# A nanobody against the helical face of VPS28

The binder covers a mostly helical surface on the N-terminal domain of vacuolar protein sorting-associated protein 28 (VPS28) from Dictyostelium discoideum, where a hydrophobic patch is bordered by charged residues and a short acidic loop. No binding measurements enter this account: every structure and outcome is a computed prediction.

Target sequence: KSQNSFQNIKEVKLFNNNIEREMYENLAELYSIIKVTEHLEKAYIRDDVSPKDYTTACSKLIAQFKSSQTLLKDQVSNVGQFMKDYDLNCKAAFDRLVIKGFPSTLEH

Starting nanobody: EVQLVESGGGLVKPGGSLRLSCAASGFLLSKNFNFWFRQAPGKEREFVSAILSKGNTDYADSVKGRFTISRDNAKNSLYLQMNSLRAEDTAVYYCVTLDLASSDAGIYWGQGTLVTVSS

Structure prediction before any mutation:
Amino acid sequence: KSQNSFQNIKEVKLFNNNIEREMYENLAELYSIIKVTEHLEKAYIRDDVSPKDYTTACSKLIAQFKSSQTLLKDQVSNVGQFMKDYDLNCKAAFDRLVIKGFPSTLEH
Amino acid sequence: EVQLVESGGGLVKPGGSLRLSCAASGFLLSKNFNFWFRQAPGKEREFVSAILSKGNTDYADSVKGRFTISRDNAKNSLYLQMNSLRAEDTAVYYCVTLDLASSDAGIYWGQGTLVTVSS
């Protein structure tokens, strides 16, 4: 190996950062969808948001969640395990996003 | 057009303080759920704090008692007062809004502002 450390650092950062950055951004999006959904679900239970506003926002978060799962299918095979690994204690979001898959206002 | 623009990041010594700001345009923060998230280099994004439309607040355990989220409805701005800063608080901080009120409901992100805590 004849290259000095300065040249190696620049080259490694360019290549590794692009692939790593995209993966972290996709994981970060899933993290934030889950966390934001938890807040929305709790706010709805407290009557802090109208059923109309809740249904609209919840439906969009569910759609974003499904898109995020597709992007991450090779990295996140189990959302429950992802939540444990990232210390997301978001029981309402798990029920909404993973178990039910639709807003609570649309339950029959 | 909806925009969230963060400012106030910088270099600060451990134990110091910074106040982050987020100016919103194109929608009212008071009608929505507002958040701060952060992401350290090479790490996953982390929830920091929330202030909801009715003013309820929430904080990550790692920042409770040190950080305070607030909203100025007249200026349509969100703030994060950060006290007793530690090296592990080093991250890009993002202003985030869940838009509840518009036909384009969903999550909106700012560009981020860098906070570096270093001795």

Numbering runs sequentially along each chain, not by an antibody scheme. The nanobody meets the target with its framework and its three variable loops, CDR1 to CDR3. Every swap is in the binder, and each mutant is made from and compared with the parent, the best design so far.

## The hydrophobic patch and its borders

Is D58N+L98M+I107H predicted to bind better than the parent, worse, or the same?

Far worse, and the parent stays. In the parent, binder Leu98 and Ile107 both rest on target Val36 and Leu61, while binder Asp58 hydrogen-bonds to target His39. The mutant has no reliable placement on the target. A polar histidine may suit the hydrophobic patch poorly, but the three swaps cannot be judged separately.

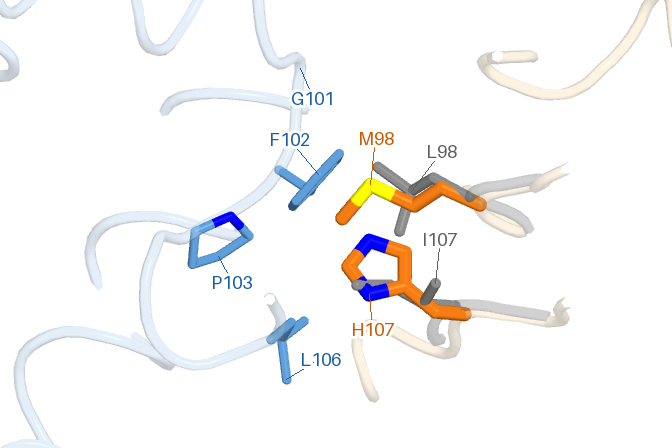
I107H and L98M with the parent laid onto the mutant's pose, showing old side chains in gray, new ones in orange, and target Gly101, Phe102, Pro103 and Leu106 in blue. Dashes in these pictures mark polar contacts in a single prediction; a bond that most other predictions lack is treated as absent in the text.

Which word fits the predicted binding of F33I: stronger or weaker?

Weaker, so this mutant is set aside. Binder Phe33, in CDR1, lies against target Leu40 and Ala43, whereas isoleucine keeps only Leu40. The smaller side chain probably covers less of the patch, and contacts gained elsewhere, including binder Leu52 with target Ala43, do not appear to compensate.

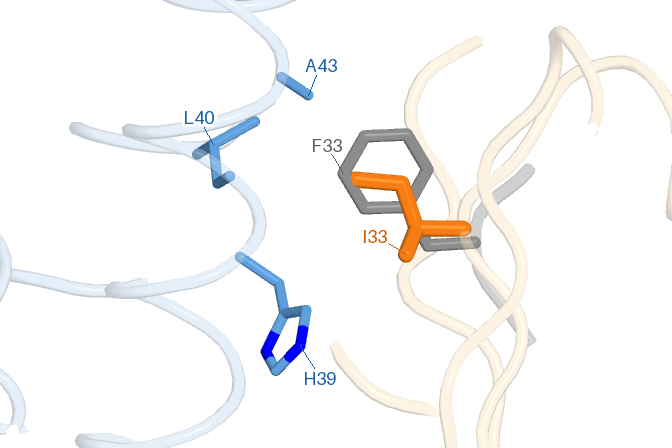
F33I beside target His39, Leu40 and Ala43.

What is the predicted consequence of L100H+S103W+A105E for binding?

Decline, and a large one, so none of these CDR3 swaps is kept. In the parent, binder Leu100 grazes the target, Ser103 makes no lasting contact, and Ala105 forms a backbone hydrogen bond with target Lys60. The mutant's position is too uncertain for contacts to explain the loss.

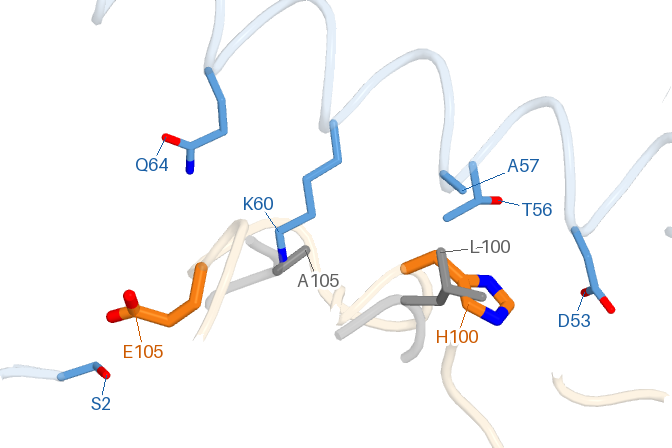
L100H and A105E, with the parent overlaid, near target Asp53, Thr56, Ala57 and Lys60.

Plainly, is A105Y expected to help or harm binding?

It is expected to harm it greatly, and the parent stands. Binder Ala105 sits close enough to the target helix for its backbone bond with Lys60, but with tyrosine no dependable complex emerges. The likely reason is that an aromatic ring is too bulky for such a close approach.

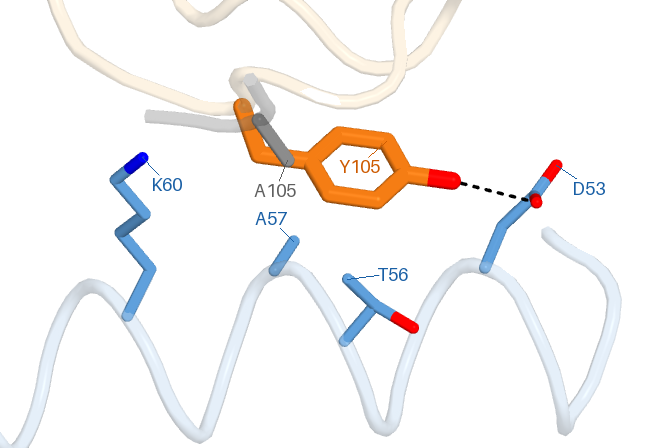
A105Y beside target Asp53, Thr56, Ala57 and Lys60.

Is predicted binding preserved in F33Y+A50T+A105W?

No, it is sharply reduced, and the mutant is dropped. The parent sets Phe33 against target Leu40 and Ala43, Ala50 against target His39, and Ala105 by target Lys60. All three side chains grow, and the binding arrangement becomes uncertain. Crowding by tryptophan would agree with the tyrosine result, though the other swaps may contribute.

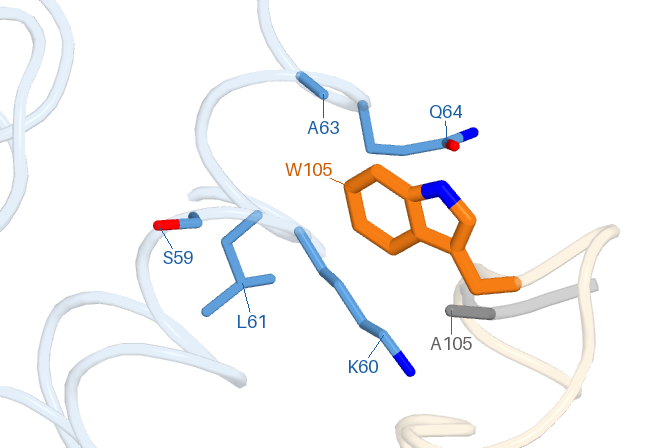
A105W, with the parent overlaid, near target Lys60, Leu61 and Gln64.

## CDR2, CDR3 and the acidic loop

Would you expect F33I+S53P+A105V to help the binder engage the target?

Yes, it is predicted to help greatly, and this mutant becomes the parent. Binder Val105 keeps the backbone bond with target Lys60 and adds packing against Thr56 and Ala57 on the same helix. Binder Pro53 settles against target Asp48, which serine only brushes, and binder Ile33 meets target His39 and Leu40. Binder Lys54 also gains a hydrogen bond to the backbone of target Asp47.

Valine may fill a shallow space, and proline may steady CDR2. Since F33I alone is unfavorable, the gain probably depends on one or both of its companions.

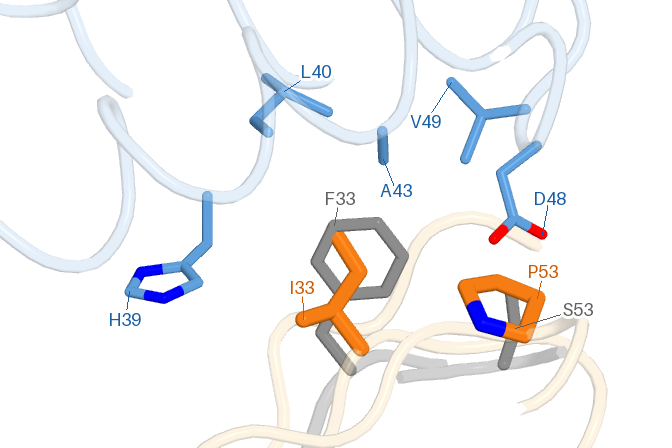
F33I and S53P beside target His39, Leu40, Ala43, Asp48 and Val49.

Is modelled binding better, worse, or the same with A50Y+L100K+I107Q?

Far worse, so the parent is unchanged. In the parent, Ala50 touches target His39, Leu100 touches target Val49, and Ile107 covers target Val36 and Leu61. The mutant cannot be placed with confidence. Added bulk at binder position 50 and the loss of two hydrophobic side chains are both plausible causes.

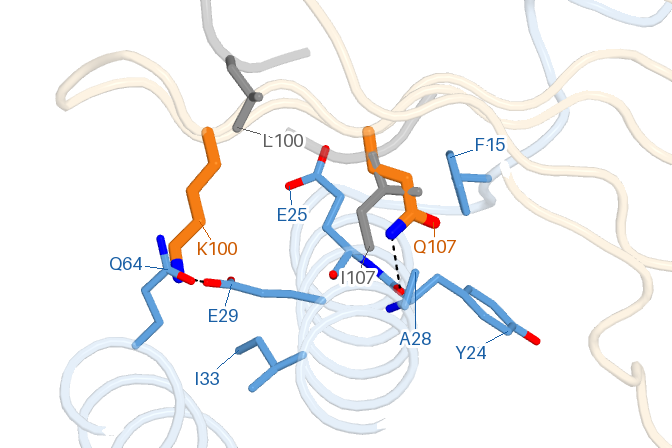
I107Q and L100K, with the parent overlaid, near target Tyr24, Glu25, Ala28, Glu29 and Ile33.

Does P53H make predicted binding stronger or weaker?

Much weaker, and proline stays. Binder Pro53 nestles against target Asp48, while the histidine mutant finds no trustworthy fit. This CDR2 position may lack room for an aromatic ring, and losing proline's backbone restraint could add to the cost.

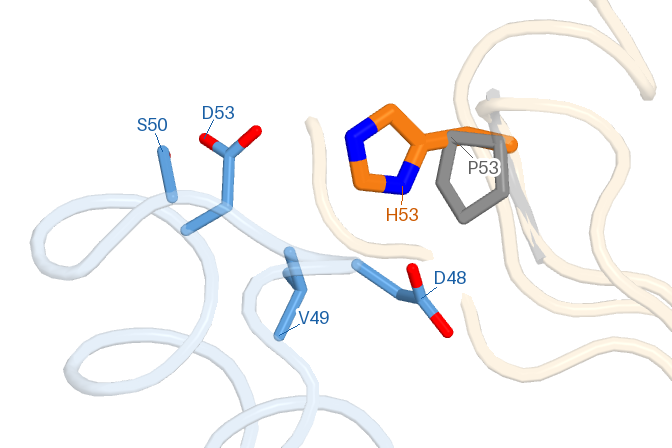
P53H, with the parent overlaid, near target Asp48, Val49, Ser50 and Asp53.

Briefly, what effect is L52S+P53V+V105A predicted to have on binding?

Essentially none, and the parent is retained. Binder Val53 and Ala105 only skim surfaces that proline and valine press against. However, binder Ser52 and Asn56 gain hydrogen bonds to target Asp48, and binder Asp104 forms a salt bridge with target Lys60. These polar gains may offset the lost packing, so neither Pro53 nor Val105 seems indispensable to the binder.

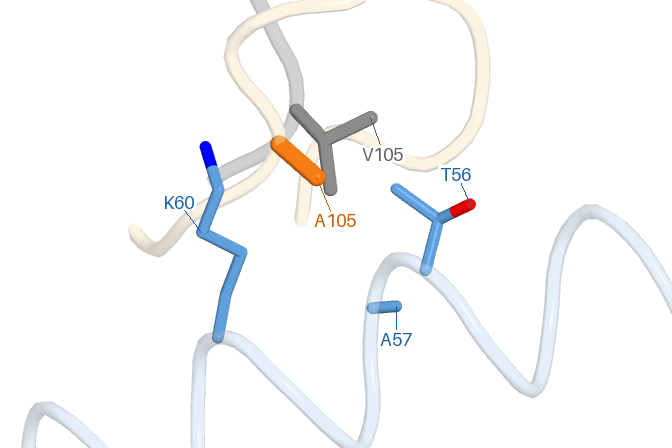
V105A beside target Thr56, Ala57 and Lys60.

## The charged rim

Does N56Y help or harm predicted binding?

It helps, and the swap is carried forward. Binder Asn56, in CDR2, scarcely reaches target Arg46 and Asp48, whereas tyrosine lies against target Lys42 and Arg46. Lysine and arginine carry their charges on long hydrocarbon stems, which probably give the ring a useful surface to rest on.

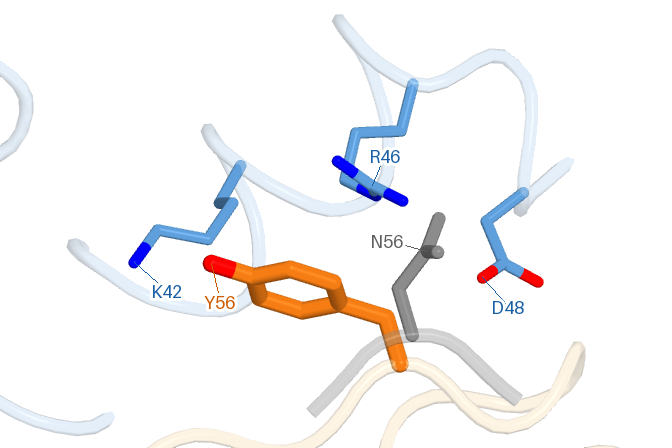
N56Y beside target Lys42, Arg46 and Asp48.

Is modelled binding preserved with L52S?

Yes, essentially, though the mutant does not replace the parent. Binder Leu52 leans on target Lys42 and Ala43, while serine instead hydrogen-bonds to target Asp48. Binder Tyr56 and Asp58 lose their contacts with target Lys42, and some framework contacts shift. The exchange seems to come out about even.

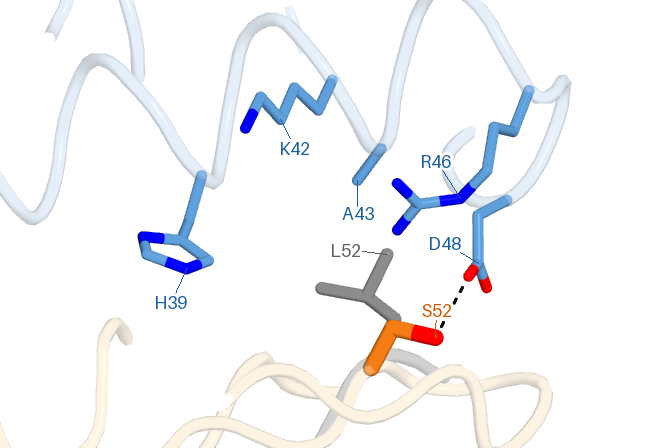
L52S beside target His39, Lys42, Ala43, Arg46 and Asp48.

Would you expect S102I to help the binder engage the target?

No, it is predicted to hinder engagement, and the parent stays. Binder Ser102, in CDR3, has no stable partner, and isoleucine reaches target Thr56. Yet binder Val105 loses that same threonine, and binder Leu100 loses target Val49. The new contact may come at the expense of its neighbors' packing.

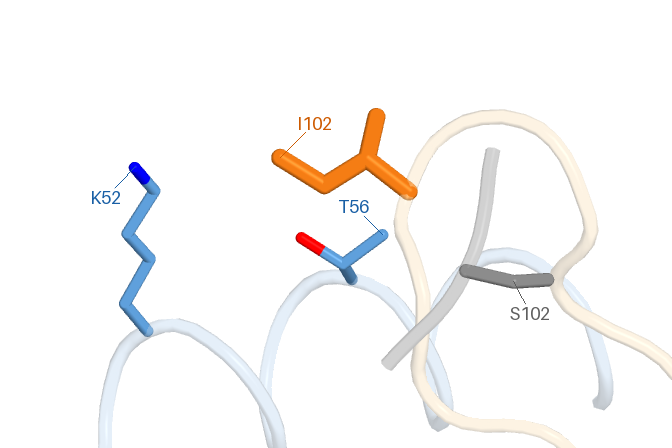
S102I, with the parent overlaid, near target Lys52 and Thr56.

Is Y56E predicted to bind better than the parent, worse, or the same?

About the same, so tyrosine remains. Binder Glu56 forms salt bridges with target Lys42 and Arg46, the residues on which tyrosine rests, while binder Asp58 gives up its own bridge to that lysine. Charge pairing and aromatic packing appear to serve this basic spot similarly well.

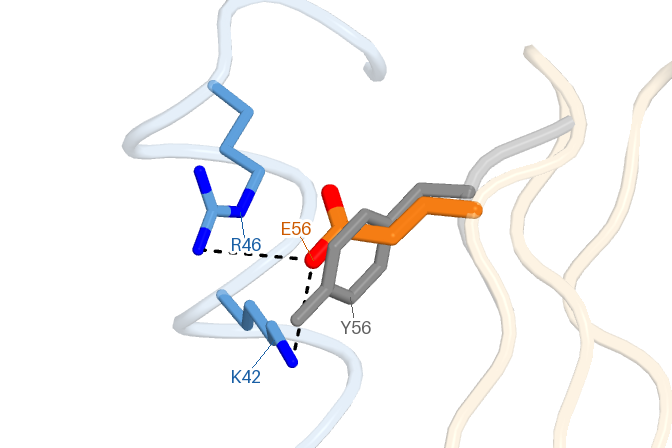
Y56E beside target Lys42 and Arg46.

## The loops across the helical face

Is predicted binding stronger or weaker with P53T+A101S+D104L?

Neither; it is about equal, and the parent is kept. Binder Thr53 replaces proline's packing with a hydrogen bond to the backbone of target Asp48. Before and after, binder position 101 has no persistent contact and position 104 only brushes target Lys60. The result fits a tolerance for compact side chains at binder position 53.

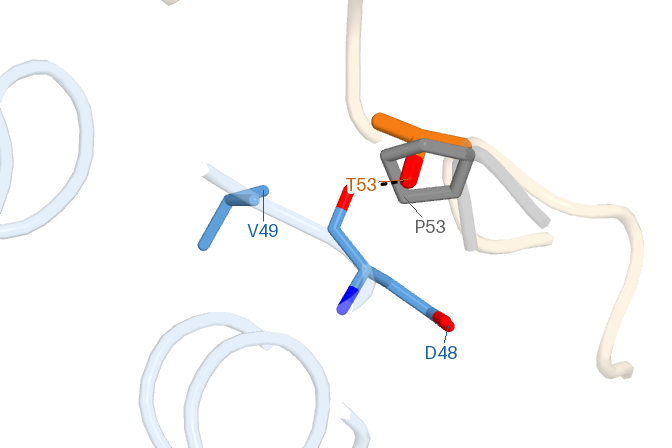
P53T beside target Asp48 and Val49.

What verdict describes the predicted effect of F35K+P53Y+I107F on binding?

Decline. It is steep, and the swaps are discarded. The parent holds Phe35 against target Val36 and His39, Pro53 against target Asp48, and Ile107 against target Val36 and Leu61. No convincing complex is modelled for the mutant. A buried charge or crowding by either new ring could be responsible.

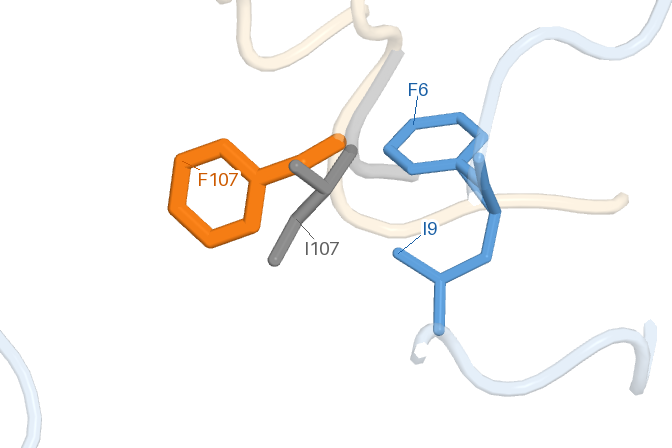
I107F, with the parent overlaid, near target Phe6 and Ile9.

Plainly, is L52S+D99I+S102I expected to help or harm binding?

It is expected to help slightly, and the mutant becomes the parent. Binder Ser52 trades leucine's packing for a hydrogen bond to target Asp48, binder Ile102 reaches target Thr56, and binder Leu100 gains target Asp53. Binder Val105 loses its backbone bond with target Lys60, and binder Tyr56 leaves target Lys42.

Alone, L52S is neutral and S102I unfavorable, which points to D99I or to the combination. Neither side chain at binder position 99 steadily touches the target, so its contacts do not explain the gain.

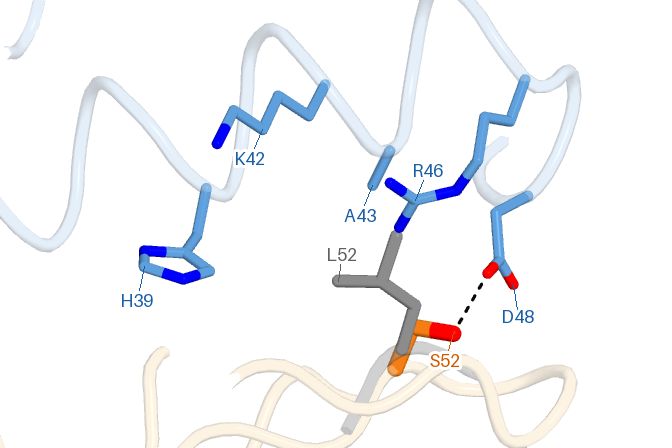
L52S beside target His39, Lys42, Ala43, Arg46 and Asp48.

## The whole interface

The best design carries F33I+L52S+S53P+N56Y+D99I+S102I+A105V. It is predicted to bind far better than the start, with a confidently modelled interface.

Its sequence: EVQLVESGGGLVKPGGSLRLSCAASGFLLSKNINFWFRQAPGKEREFVSAISPKGYTDYADSVKGRFTISRDNAKNSLYLQMNSLRAEDTAVYYCVTLILAISDVGIYWGQGTLVTVSS

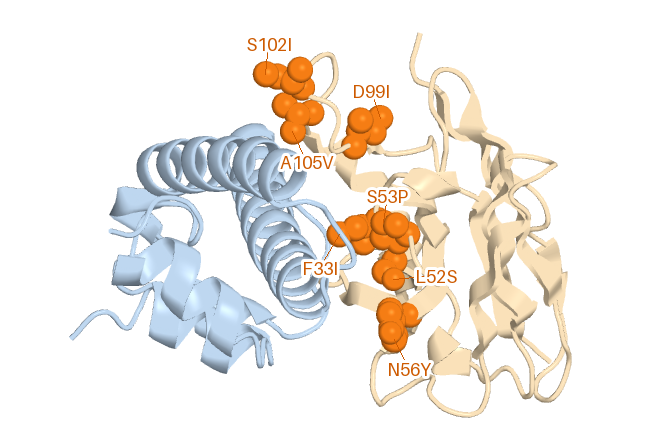
The final complex, with the target in pale blue, the binder in pale orange, and side chains that differ from the start as orange spheres.

What does this target want from a binder?

The predictions favor a hydrophobic center, with binder Ile33, Phe35, Leu98 and Ile107 covering target Val36, His39, Leu40 and Leu61. The binder's framework aromatics Phe37, Phe47 and Trp109 extend that cover over target Tyr31, Ser32 and Lys35, although no swap tests them.

Around the center, the favored binder has a compact residue such as proline at position 53, against target Asp48, and valine or alanine at position 105, beside target Lys60. Tyrosine or glutamate at binder position 56 suits target Lys42 and Arg46, and binder position 52 accepts leucine or serine. Isoleucine at binder position 102 is favored only alongside L52S+D99I.

The predictions argue against aromatic rings at binder positions 53 and 105. Less directly, since those mutants carry several swaps, they also argue against enlarging binder Ala50 or placing polar or charged side chains at binder positions 35 and 107.